# Designing a minibinder against a Rhizobium sugar phosphate isomerase/epimerase family protein

The target was a Rhizobium protein of the sugar phosphate isomerase/epimerase family, or possibly one domain of it.

Target sequence: MSSGDTVWFEIDCGWVTRAGADPAAELKRYADRIIAIQMKDMAPKGTATEDGWAATGDGMIDWEKFVPLFRETKAEHIVTEHDNPADWRRFARRSIEHIKALGL

Starting design, a 68-residue minibinder: LYLFARLAQANEPITDADLDLLADPNVRFEVKRKLTRGGNIYYLVEFDDTIFVIERRPSGRVSVFVRL

The target's site comprised a strand, H77 to H82, its flanking loops, and a helical surface that included W88, A92, R93, I96 and K100. The binder's fourth strand paired with the target strand through backbone hydrogen bonds, while side chains from its sheet and loops covered the helix. Below, positions up to 68 belong to the binder and higher numbers to the target.

All structures and binding outcomes were computed rather than measured. Each mutant was made from, and compared with, the best design so far, called the baseline.

## 1. Position 32

Swapping K to L at position 32 strengthened predicted binding. Neither side chain at this first-strand position kept contact with the target, so the contacts did not explain the gain. This mutant became the baseline.

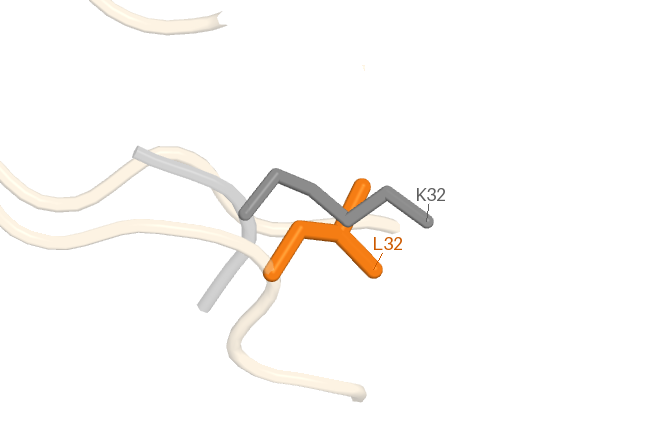
K to L at position 32, with the old side chain gray and the new one orange; target residues, blue in other close-ups, are too distant to be drawn. Each close-up shows one of several predicted models, with close polar atoms joined by dashes; some don't hold up in repeat predictions, and the text doesn't count them.

## 2. Positions 48, 52 and 56

With D to G at position 48, F to M at 52 and R to S at 56, predicted binding was far weaker. Loop residue D48 and third-strand F52 had both rested against target K100; G48 lost that contact, and M52 kept only target I96. S56 no longer reached target W88. Thinner coverage of the helix probably hurt, though no swap was isolated.

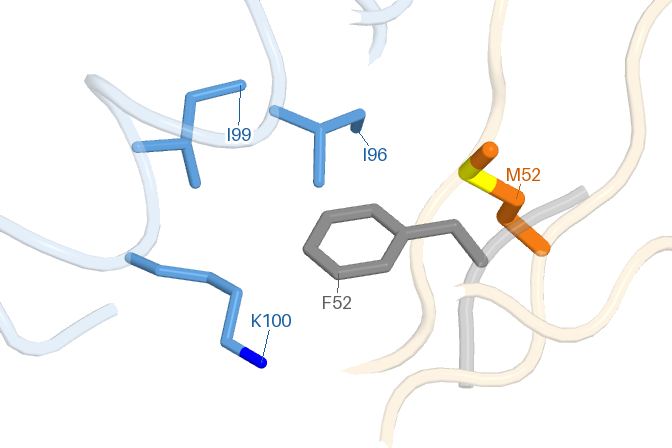
F to M at position 52, with target I96, I99 and K100.

## 3. Positions 64, 65 and 68

This mutant combined V to Y at position 64, F to R at 65 and L to Y at 68, and predicted binding fell sharply. In the fourth strand, V64 had fitted against target T80, A92 and I96, and F65 against V79; terminal L68 had lain along target A75 to I78. The mutant could not be placed reliably, leaving its contacts unknown. Crowding by tyrosine at 64 was one possible cause.

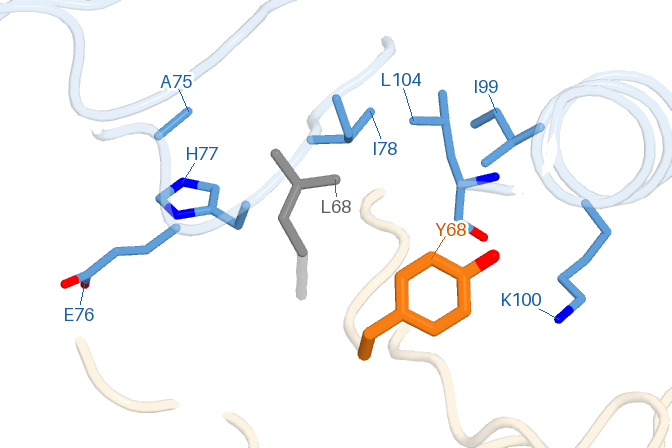
L to Y at position 68, overlaid on the baseline's pose, with target A75 to I78, I99, K100 and L104.

## 4. Positions 65, 66 and 67

Swapping F to Y at position 65, V to M at 66 and R to D at 67 left predicted binding about the same. Y65 kept an aromatic ring on target V79. M66 shifted its packing from target I78 to I99 and L104 but retained the backbone bond to I78, and position 67 stayed peripheral. Preserved strand pairing may have explained the tolerance.

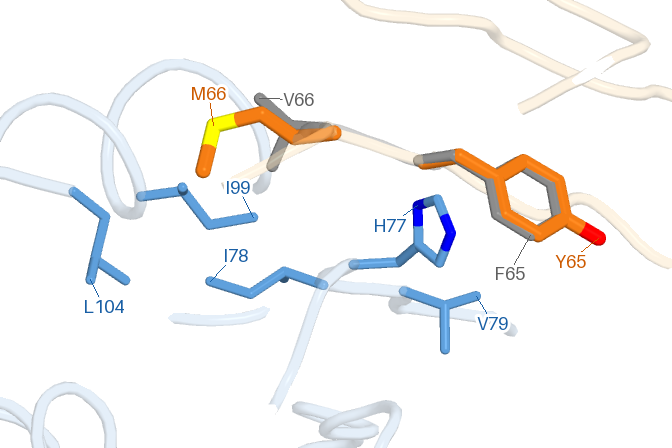
V to M at position 66 and F to Y at 65, with target H77, I78, V79, I99 and L104.

## 5. Position 67

R to S at position 67 made no appreciable difference to predicted binding. Both residues only grazed target E76 and H77, suggesting that the positive charge at this end of the fourth strand contributed little.

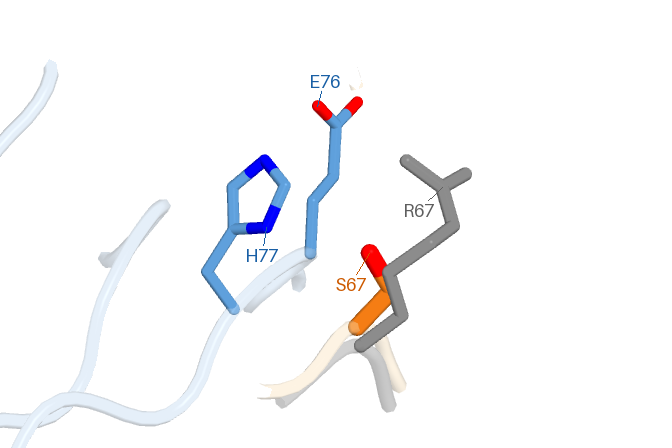
R to S at position 67, with target E76 and H77.

## 6. Positions 7, 14 and 29

Together, L to V at position 7, I to L at 14 and F to I at 29 gave stronger predicted binding. Position 7, in the first helix, and position 14, in a loop, had no lasting target contact before or after. Loop residue I29 kept phenylalanine's packing against target R93 and I96 but not E97. Elsewhere, binder L22 gained target R89, and binder I54 lost I96.

The smaller side chain at 29 may have let the loop settle differently, but no single swap could be credited. All three entered the baseline.

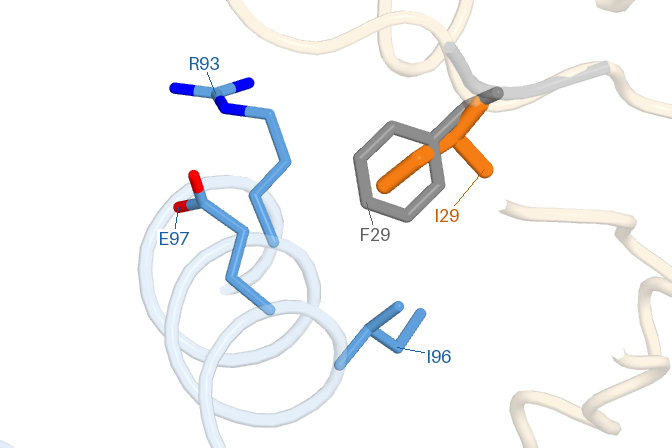
F to I at position 29, with target R93, I96 and E97.

## 7. Position 22

After a swap of L to F at position 22, predicted binding was essentially unchanged. This loop leucine had touched target R89 and R93, and the ring added W88 and A92. Broader contact brought no evident benefit.

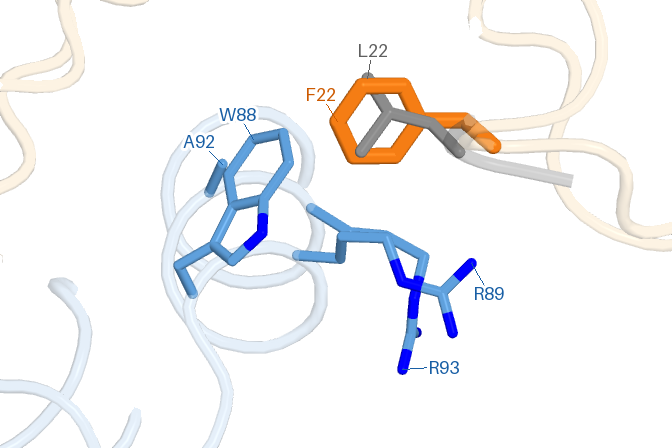
L to F at position 22, with target W88, R89, A92 and R93.

## 8. Position 35

With L to M at position 35, predicted binding held level. Both side chains are hydrophobic, and neither engaged the target consistently from the first strand.

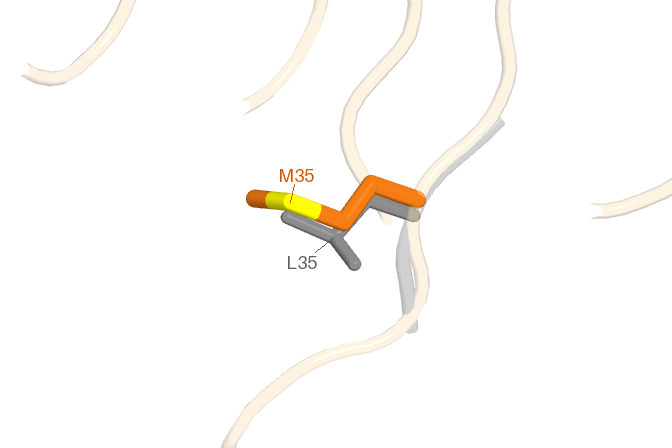
L to M at position 35, with no target residue near enough to draw.

## 9. Positions 56, 62 and 65

Swapping R to V at position 56, V to W at 62 and F to W at 65 weakened predicted binding. V56 lost arginine's contact with target W88. Fourth-strand V62 had nestled among target P85, W88 and F91; W62 instead met W88, R89 and A92, and lost the backbone bond to H82. Binder R61 also lost its backbone pairing with target D83, while W65 kept target V79 and added H77. Bulk at 62 may have pried this end of the strand loose.

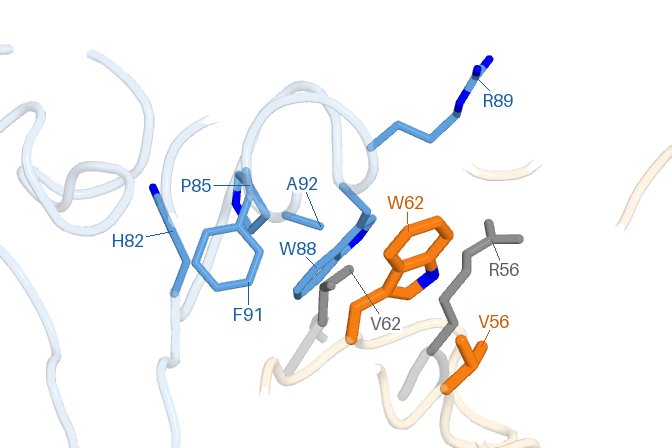
V to W at position 62 and R to V at 56, with target H82, P85, W88, R89, F91 and A92.

## 10. Positions 21, 23 and 47

The mutant with L to V at position 21, A to I at 23 and F to E at 47 was predicted to bind more weakly. In the loop, V21 kept target W88 and added a backbone hydrogen bond to R89, while I23 lost alanine's faint contact with R93. Second-strand F47 had covered target I96, E97 and K100, whereas E47 touched only I96 and K100. A carboxylate plausibly suited hydrophobic I96 and acidic E97 poorly, though it was not tested alone.

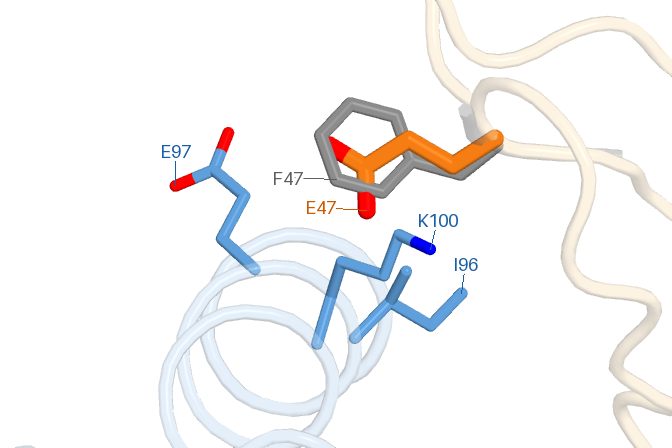
F to E at position 47, with target I96, E97 and K100.

## 11. Positions 11, 50 and 66

N to S at position 11, T to S at 50 and V to L at 66 had little net effect on predicted binding. Loop position 11 stayed off the interface. In the third strand, S50 retained a hydroxyl and the hydrogen bond to target K100. L66 preserved valine's contacts with target I78 and also reached L104.

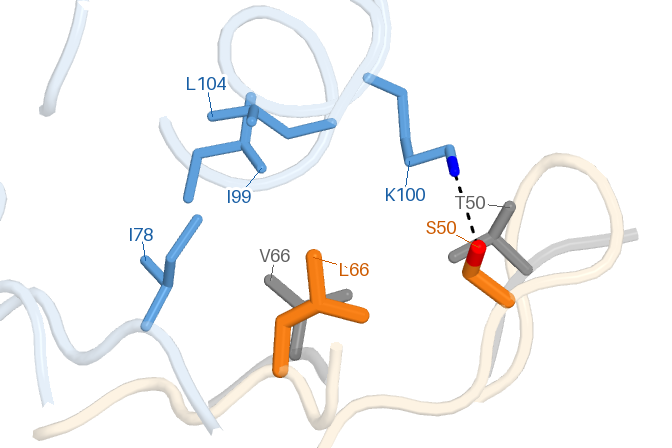
V to L at position 66 and T to S at 50, with target I78, I99, K100 and L104.

## 12. Positions 22, 54 and 67

Combining L to I at position 22, I to W at 54 and R to L at 67 made predicted binding much weaker. I22 gave up leucine's packing on target R89 and R93, and position 67 remained marginal. Third-strand I54 had sat on target A92; W54 spread to W88 and I96 as well, while binder I29 lost I96. The large indole may have acted as a wedge between sheet and helix.

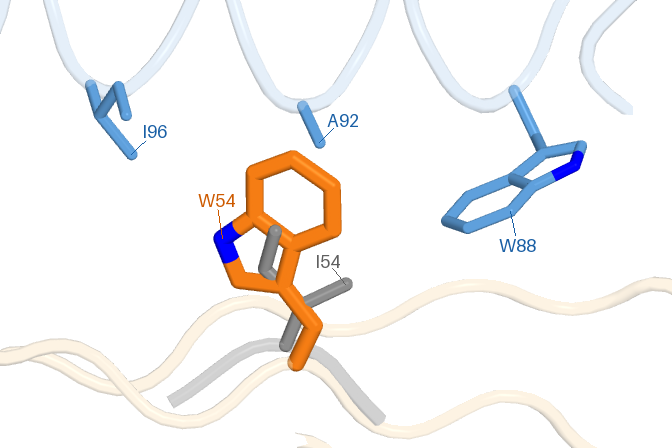
I to W at position 54, with target W88, A92 and I96.

## 13. Position 66

Alone, V to L at position 66 left predicted binding near the baseline. Packing moved from target I78 to L104, but the backbone bond to I78 survived. This position apparently had room for hydrophobic side chains of several lengths.

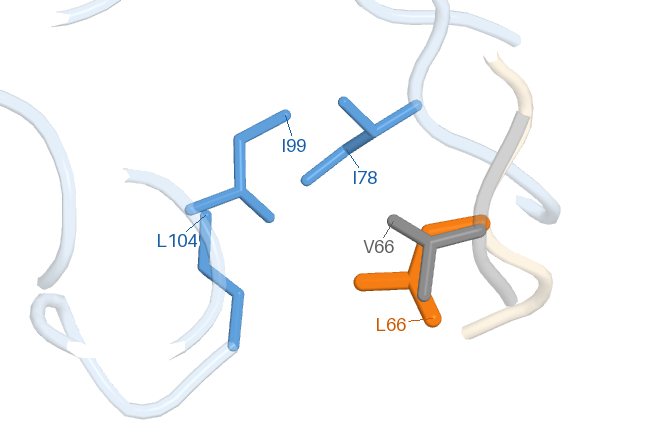
V to L at position 66, with target I78, I99 and L104.

## 14. Position 67

R to S at position 67, now on the newer baseline, again scarcely altered predicted binding. As before, either residue merely brushed target E76 and H77.

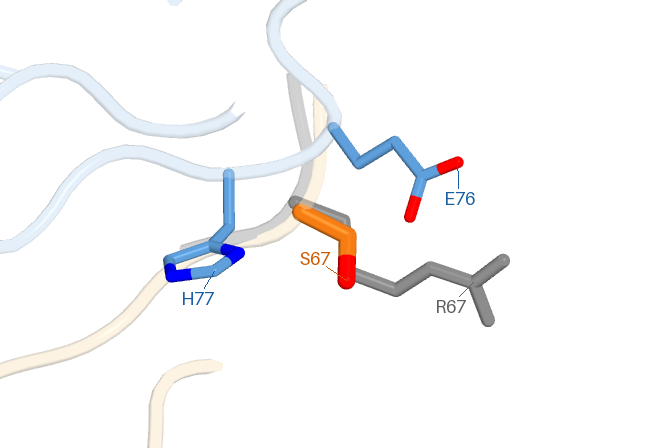
R to S at position 67, beside target E76 and H77.

## 15. Positions 21, 48 and 64

With L to E at position 21, D to W at 48 and V to F at 64, predicted binding weakened greatly. E21 still touched target W88 and added a backbone hydrogen bond to R89. W48 lost aspartate's packing and backbone hydrogen bond with target K100. F64 stayed paired with target T80 but traded I96 for F91. Both the lost K100 contact and an aromatic at 64 recalled earlier large losses, so either could have contributed.

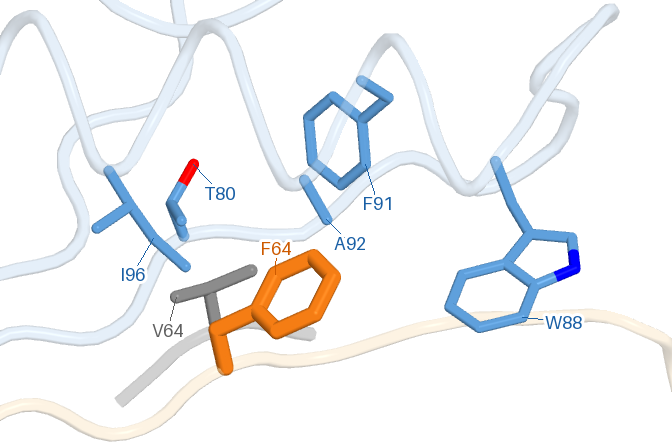
V to F at position 64, with target T80, W88, F91, A92 and I96.

## 16. Position 8

Swapping A to E at position 8 was neutral for predicted binding. Neither residue in the first helix made sustained target contact, so the new charge probably lay clear of the interface.

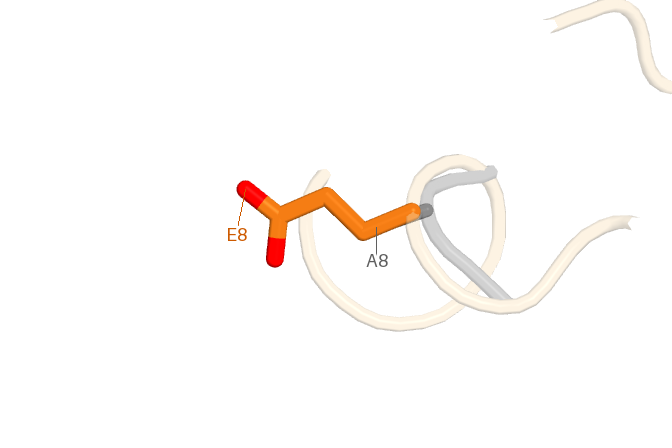
A to E at position 8, with no target residue close enough to show.

## 17. Position 61

R to D at position 61 left predicted binding much as it was. This fourth-strand arginine had formed salt bridges with target E81 and D83 and a backbone bond with D83. Aspartate still touched D83, but lost those bonds and put a like charge near E81. The contacts did not explain this tolerance; perhaps water screened the charges.

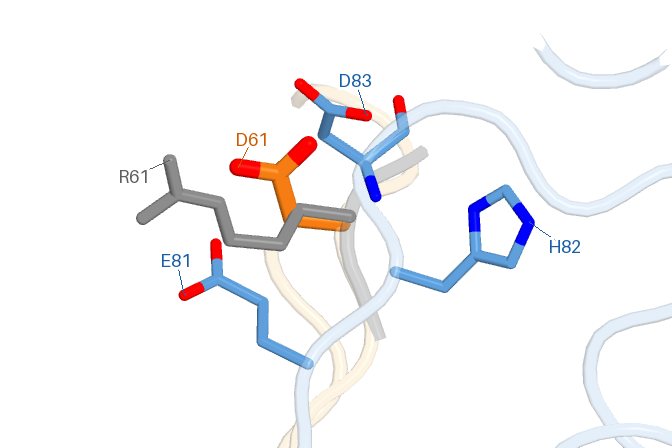
R to D at position 61, with target E81, H82 and D83.

## 18. Position 27

Following V to G at position 27, predicted binding stayed comparable. Glycine lost the loop valine's contact with target E97, which was apparently dispensable.

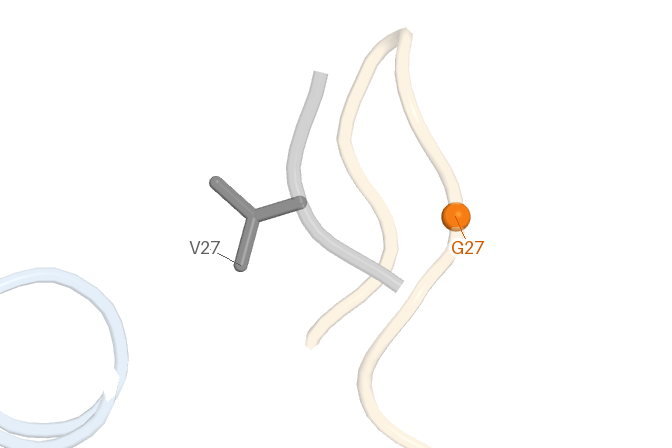
V to G at position 27, with the old binder overlaid on the new pose and no target residue near enough to draw.

## 19. Position 68

L to G at position 68 produced no clear change in predicted binding. Leucine's packing against target A75, E76 and I78 disappeared, along with its backbone bond to E76. The chain end may have mattered little, or new contacts, such as binder V66 with target I99, may have compensated.

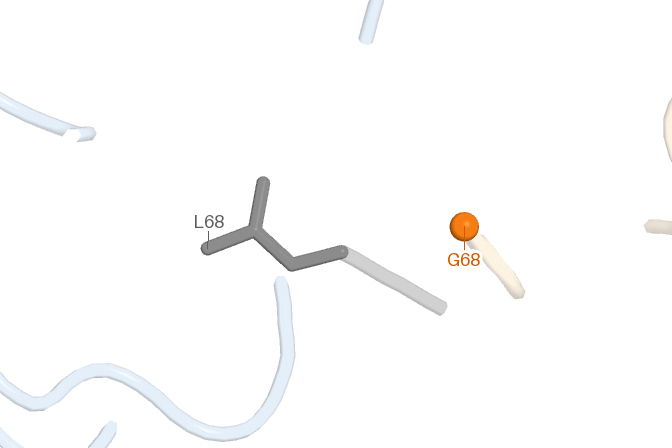
L to G at position 68, with the old binder overlaid on the new pose and no target residue within drawing range.

## The final design and what this target wants

Mutant 6 was the best design, with far stronger predicted binding than the start and a confidently modelled interface. It carried L to V at position 7, I to L at 14, F to I at 29 and K to L at 32.

Final sequence: LYLFARVAQANEPLTDADLDLLADPNVRIEVLRKLTRGGNIYYLVEFDDTIFVIERRPSGRVSVFVRL

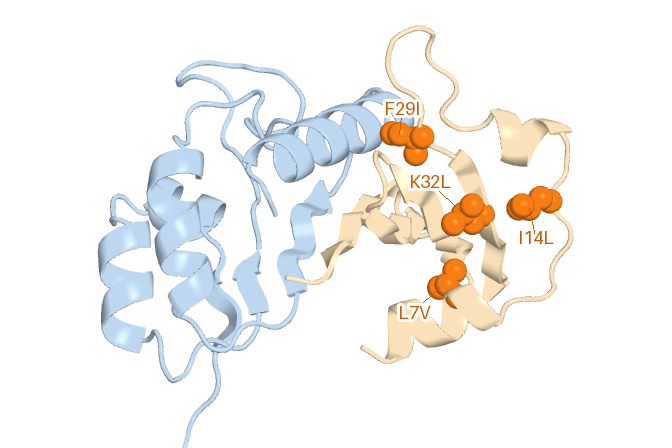
The final complex, with the target pale blue, the binder pale orange and side chains that differ from the start as orange spheres.

The predictions favored a binder strand pairing through positions 62, 64 and 66 with target H82, T80 and I78. Compact valines suited 62 and 64, while 66 accepted V, L or M, and 65 accepted F or Y against target V79. Over the target helix, they favored hydrophobic I29, F47, F52 and I54 around A92 and I96, a long R56 against W88, and D48 plus a hydroxyl at 50 beside K100. Leucine at 32 helped without steady contact, whereas 27, 61, 67 and 68 tolerated substantial change.

The changes to avoid were large aromatics at 54, 62 or 64, a negative charge at 47, and loss of the contacts with target K100 and W88. Each warning was inferred from mutants with several swaps, but together they pointed to a close-fitting hydrophobic face on a well-paired strand.